# Reading an antibody interface with a bacterial DUF503 protein

The starting design is an antibody Fv that sits against a helical stretch of its target, a bacterial DUF503 domain-containing protein, and reaches the neighbouring loops and strands. All structures and binding outcomes here are computer predictions, not measurements.

Target: MVVGVLILELYIPDSGSLKGKRKEIKSIKDRLRSNFNVSVSEVDNQELWQRSSIGVAVAGSDVSQVKETIDKIESFVERNWAHLLLETRRELMNLGV

Starting design: VH: QVQLVQSGAEVKKPGASVKVSCKASGYGSTVRSLNWVRQAPGQGLEWMGWIMLNSNAADYAQKVQGRVTMTADTSTSTAYMDLRSLRSDDTAVYYCARLNRGLPGQLGLVWGQGTTVTVSS VL: DIVMTQTPLSLSVTPGQPASISCKSSQSLLISEGFSMLYWYLQKPGQPPQLLIYEASNRFSGVPDRFSGSGSGTDFTLKISRVEAEDVGIYYCMQFLQYPLTFGQGTKVEIK

Numbering is sequential along each chain, not an antibody scheme. Heavy-chain R32, S33 and R101 converge on target E78, while CDR-H2 covers the helix from target D71 to R79. CDR-H3 also meets target Y11, A82 and H83, and CDR-L1 lies by target P13, E24 and H83. Each mutant is compared with its parent, the best design so far.

## 1. Heavy-chain R32N + G105H

Let's talk about R32N + G105H: the pair is predicted to help binding. In CDR-H1, position 32 gives up its salt bridge to target E78 and its packing against L85. In CDR-H3, histidine rests on target Y11, which glycine only grazes, and hydrogen-bonds to the H83 backbone. Heavy-chain R101 also gains packing against target L85 and L86. The gains seem to outweigh the losses, though neither mutation can be credited alone. Both carry forward.

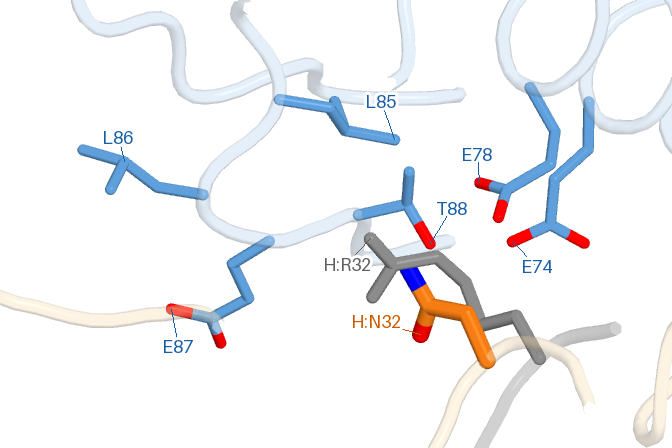
Heavy-chain R32N near target E78, L85 and T88, with the old side chain gray, the new one orange and target residues blue. In every panel, a dashed line is a polar contact in that particular model; a bond that most other predictions lack is treated as absent in the text.

## 2. Heavy-chain N32Y + L103G

Under evaluation is N32Y + L103G, and the result is a far looser predicted binder than the parent. No reliable placement emerges for this mutant. Glycine removes the leucine that lies against target Y11, and tyrosine adds bulk where asparagine skims the surface; either might be responsible. The parent stays.

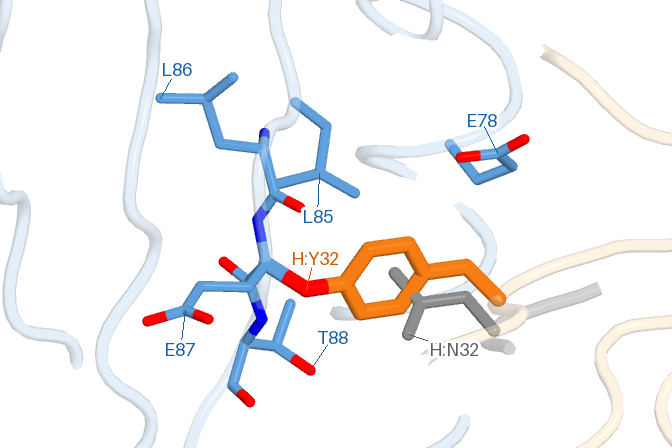
Heavy-chain N32Y beside target E78 and L85 through T88.

## 3. Heavy-chain A57D

A note on A57D: it improves predicted affinity. This CDR-H2 alanine hardly reaches target S75, whereas aspartate hydrogen-bonds to it and forms a salt bridge with R79. A short carboxylate appears well suited to a hydroxyl and a positive charge on successive helical turns. A57D carries forward.

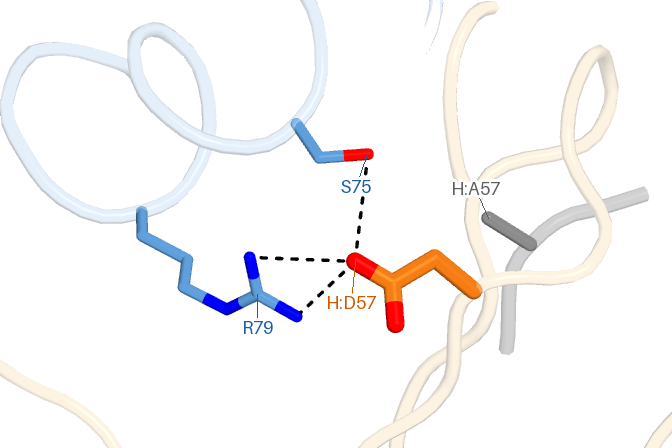
Heavy-chain A57D with target S75 and R79.

## 4. Light-chain F35Y

The F35Y mutant's predicted affinity is roughly maintained. Either ring at this CDR-L1 position rests on target P13, and the added hydroxyl finds no partner, suggesting that the ring supplies the useful contact. The parent keeps phenylalanine.

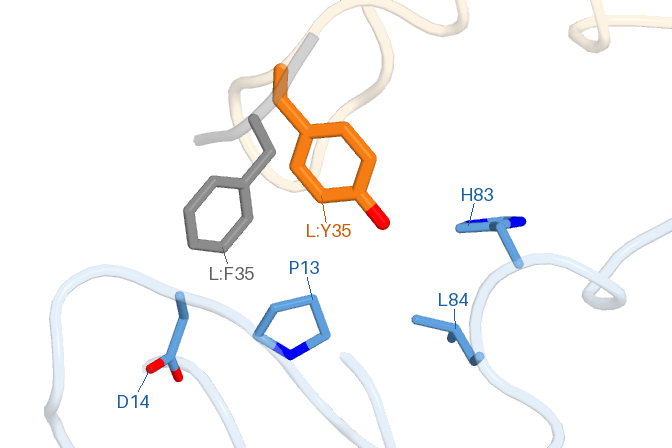
Light-chain F35Y among target P13, D14, H83 and L84.

## 5. Heavy-chain D59S + light-chain Y99R

Modelled binding after D59S + Y99R is weaker. Serine reduces a salt bridge with target R79 to a hydrogen bond. In CDR-L3, arginine replaces a loosely engaged tyrosine and bonds to the target E78 backbone. Removing a negative charge and adding a positive one near target R79 plausibly costs more than that bond returns. Neither is kept.

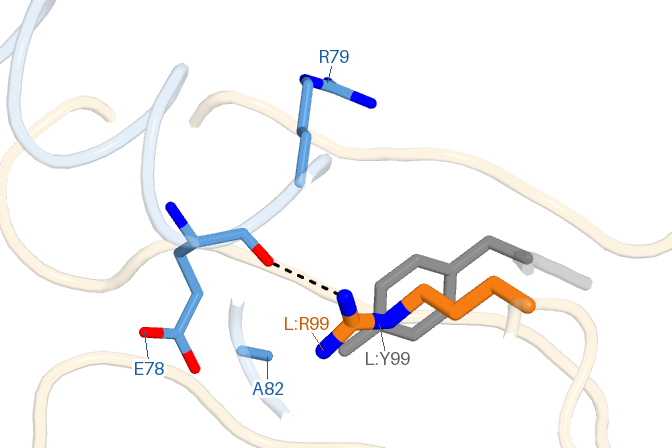
Light-chain Y99R near target E78, R79 and A82.

## 6. Heavy-chain S55V + light-chain E33H

Try S55V + E33H, and binding drops sharply, per the model. Valine still meets target D71, and histidine keeps P13 while losing contact with E24. Farther away, heavy-chain H105 loses its hold on target Y11 and H83, and heavy-chain L107 also leaves H83. The local contacts explain little, so the CDR-H3 rearrangement may matter more. The parent stands.

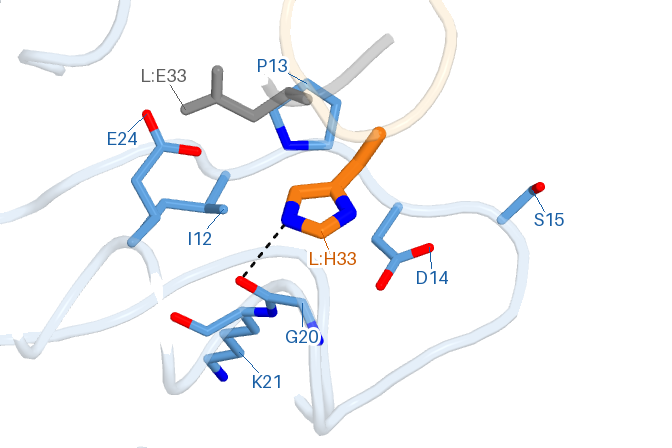
Light-chain E33H beside target P13, D14 and E24.

## 7. Heavy-chain M52N + H105L

Consider M52N + H105L, which greatly hurts predicted binding. Methionine lies across target E74, S75 and E78, a surface that the shorter, polar asparagine scarcely reaches. Leucine retains target Y11 but loses histidine's L86 contact and its bond to the H83 backbone. Both losses may contribute, and neither mutation is kept.

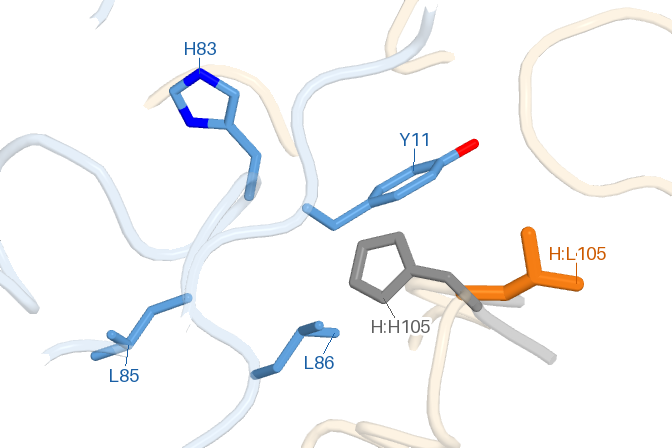
Heavy-chain H105L with target Y11, H83, L85 and L86.

## 8. Heavy-chain S33D + S55T

Here the mutant is S33D + S55T, expected to bind far more loosely than the parent. Heavy-chain S33 hydrogen-bonds to target E78, and heavy-chain S55 sits against target D71. Neither replacement holds a stable contact, and the antibody shifts. Repulsion between aspartate and target E78 is a reasonable suspect, although threonine's extra bulk cannot be excluded. The parent stays.

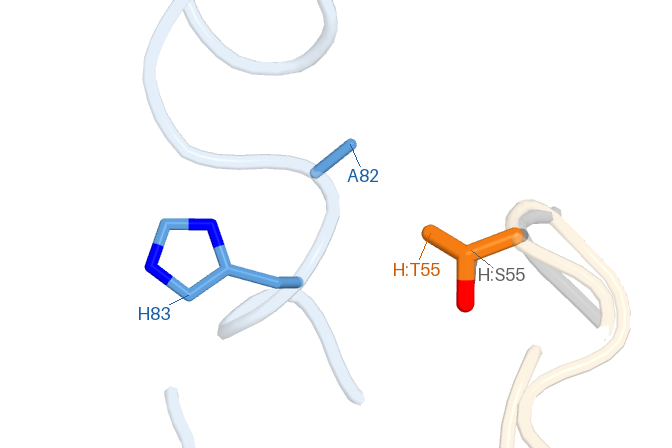
Heavy-chain S55T with target A82 and H83, the parent superimposed on the mutant's pose.

## 9. Heavy-chain D57S

As for D57S, it weakens predicted affinity. Serine sustains neither the hydrogen bond to target S75 nor the salt bridge to R79. With both alanine and serine trailing aspartate, the position seems to need the carboxylate's charge or reach. Aspartate stays.

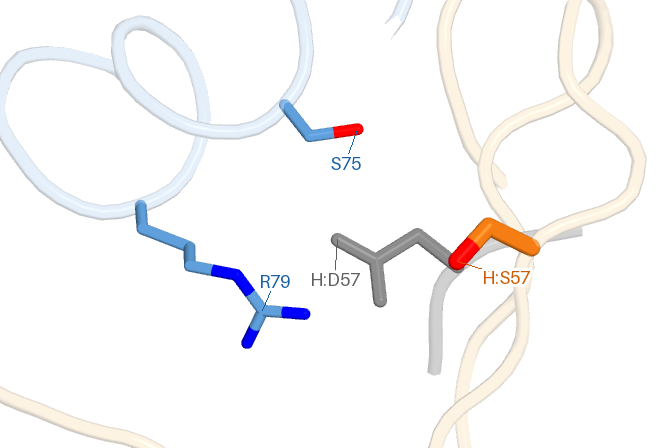
Heavy-chain D57S with target S75 and R79.

## 10. Heavy-chain D57S + light-chain E33R

The D57S + E33R mutant's computed affinity decreases greatly. Serine bonds to target S75 this time but still lacks the R79 bridge. Arginine trades contacts with target P13 and E24 for a salt bridge to D14. The antibody moves, and heavy-chain H105 and L107 lose target H83. Since D57S alone costs less, E33R probably adds harm despite its new bridge. Neither is kept.

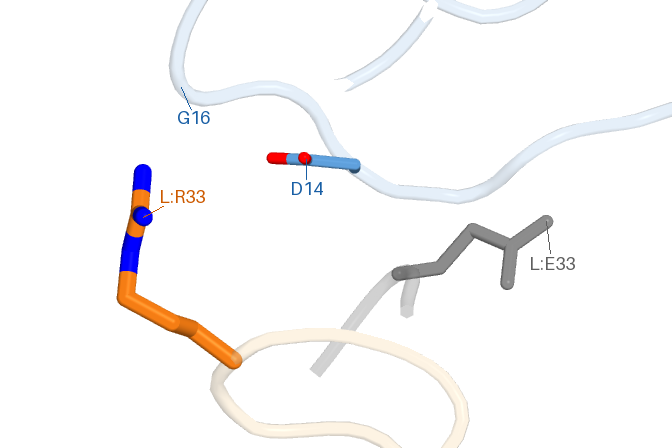
Light-chain E33R near target D14 and G16, the parent superimposed on the mutant's pose.

## 11. Heavy-chain N32A + light-chain E33K

Predicted binding after N32A + E33K is much weaker. The complex is too uncertain for new contacts to be read. In the parent, the asparagine makes only glancing contact, while the glutamate lies against target P13 and the like-charged E24. Replacing that glutamate looks attractive, yet histidine, arginine and lysine all fare badly, each alongside another mutation. The parent stands.

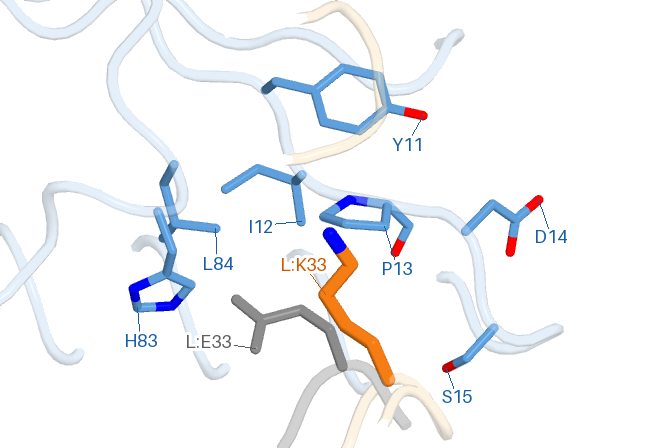
Light-chain E33K near target P13, D14 and L84, the mutant superimposed on the parent's pose.

## 12. Heavy-chain R101W + L107S

With R101W + L107S, binding falls steeply in the model. No dependable bound arrangement is found. Tryptophan cannot reproduce arginine's salt bridge to target E78 and is unlikely to match its backbone bonds to A82 and L85. Serine also removes the leucine that meets target H83. Stripping these CDR-H3 contacts probably explains the fall, and neither mutation is kept.

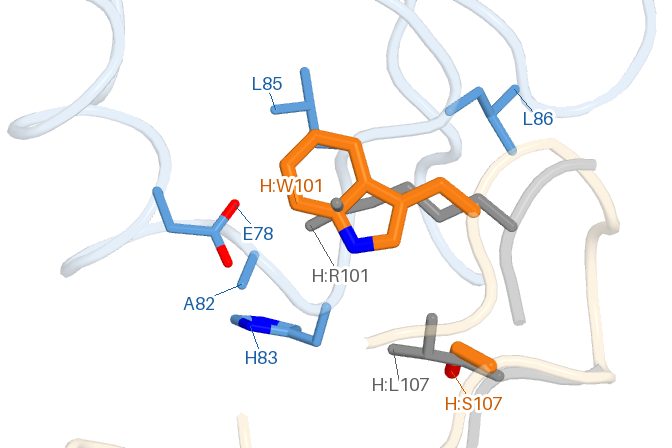
Heavy-chain R101W + L107S with target E78, A82, H83, L85 and L86.

## 13. Heavy-chain L99R + light-chain G34S

Let's turn to L99R + G34S, which is predicted to help binding. Where leucine only brushes target E78 and A82, arginine forms a salt bridge to the first and a backbone hydrogen bond to the second. In CDR-L1, serine bonds to the target D14 backbone, where glycine has no lasting contact.

The antibody resettles: heavy-chain R101 gives up its salt bridge and backbone bonds, heavy-chain Q106 bonds to the target A82 and H83 backbones, and heavy-chain N32 reaches target E74. The new arginine appears to inherit part of R101's role, but the two mutations' shares cannot be separated. Both carry forward.

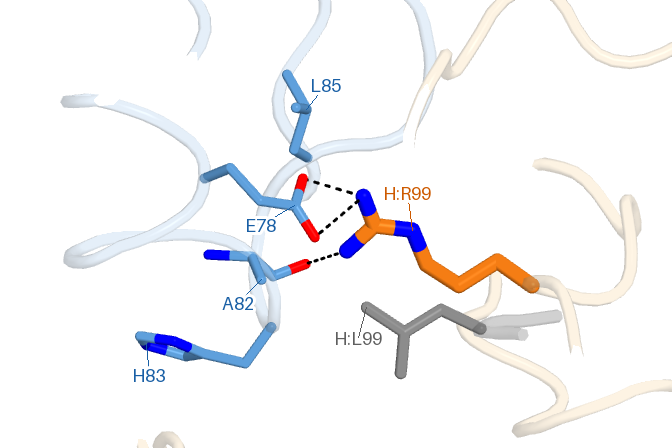
Heavy-chain L99R with target E78, A82, H83 and L85.

## 14. Heavy-chain S33R + light-chain Y99F

The pair being evaluated is S33R + Y99F, and it gives a far looser predicted binder. In this parent, both original hydroxyl-bearing residues hydrogen-bond to target E78. Arginine makes a salt bridge there, but phenylalanine loses the bond, heavy-chain W50 leaves target S75 and E78, and heavy-chain N54 releases target E74. Crowding, the missing tyrosine hydroxyl or both may outweigh the added charge pair. The parent stays.

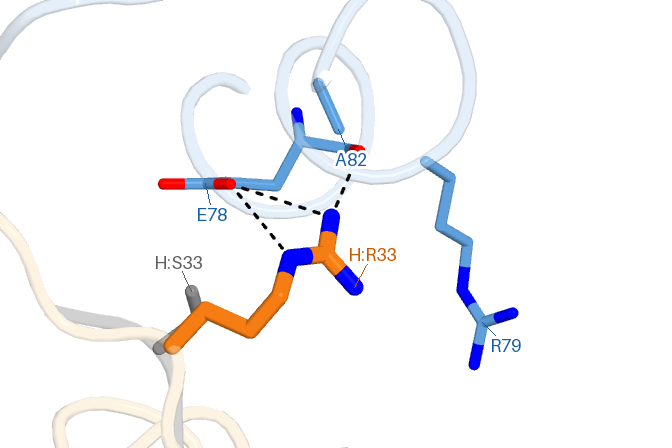
Heavy-chain S33R near target E78, R79 and A82.

## 15. Heavy-chain Q106H

A note on Q106H: it leaves predicted affinity about as is. Glutamine bonds to the target backbone at A82, H83 and L85; histidine keeps the A82 bond and still leans on H83. Heavy-chain R99 picks up the target L85 backbone, which may compensate. Glutamine is retained.

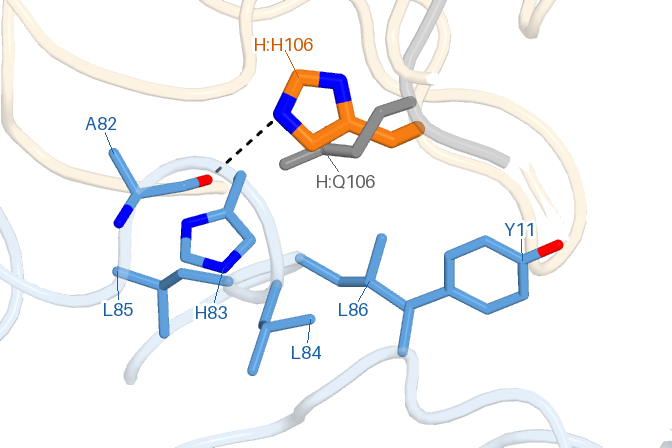
Heavy-chain Q106H beside target Y11 and A82 through L86.

## 16. Heavy-chain W50D

The W50D mutant's predicted affinity decreases sharply. Tryptophan spans target S75, E78 and R79, whereas aspartate offers just a salt bridge to R79. Heavy-chain N32 and D57 also lose hydrogen bonds to the helix. One more charge pair apparently cannot replace a broad aromatic surface, so tryptophan stays.

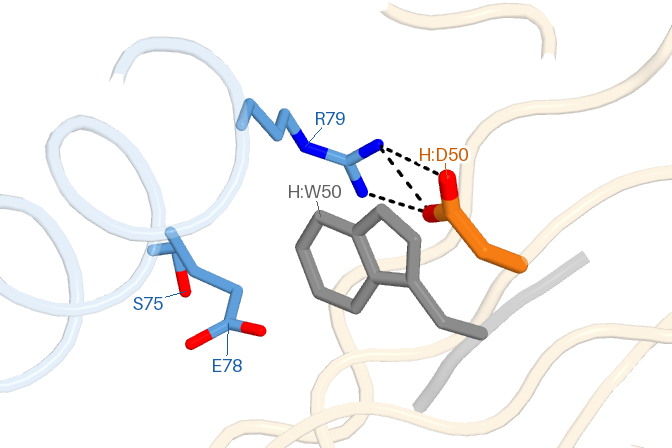
Heavy-chain W50D with target S75, E78 and R79.

## What this target wants from a binder

The best design is mutant 13, carrying heavy-chain R32N + A57D + L99R + G105H and light-chain G34S. It is predicted to bind far better than the start, with a confidently modelled interface.

Final design: VH: QVQLVQSGAEVKKPGASVKVSCKASGYGSTVNSLNWVRQAPGQGLEWMGWIMLNSNDADYAQKVQGRVTMTADTSTSTAYMDLRSLRSDDTAVYYCARRNRGLPHQLGLVWGQGTTVTVSS VL: DIVMTQTPLSLSVTPGQPASISCKSSQSLLISESFSMLYWYLQKPGQPPQLLIYEASNRFSGVPDRFSGSGSGTDFTLKISRVEAEDVGIYYCMQFLQYPLTFGQGTKVEIK

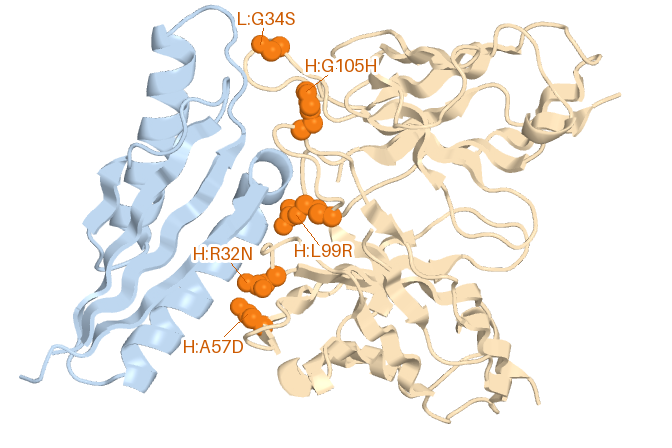
The whole final complex, with the target pale blue, the binder pale orange and side chains that differ from the start as orange spheres.

Along the target helix, the predictions favor broad packing from heavy-chain W50 and M52, with acidic heavy-chain D57 and D59 facing target R79. Around target E78, they favor a CDR-H3 arginine, here heavy-chain R99, accompanied by hydroxyls at heavy-chain S33 and light-chain Y99. Single mutations support W50 and D57 directly; the other preferences rest on pairs.

Beyond that patch, the favored design offers hydrogen bonds to exposed target backbone, from heavy-chain Q106 to A82, H83 and L85, and from light-chain S34 to D14. Histidine serves about equally at heavy-chain 106, and either phenylalanine or tyrosine at light-chain 35 covers target P13.

The predictions argue against shrinking the large packing residues or removing the acids near target R79. More tentatively, they disfavor charged residues at heavy-chain 33 and basic ones at light-chain 33. Above all, they disfavor gaining a salt bridge at the expense of the packing around it.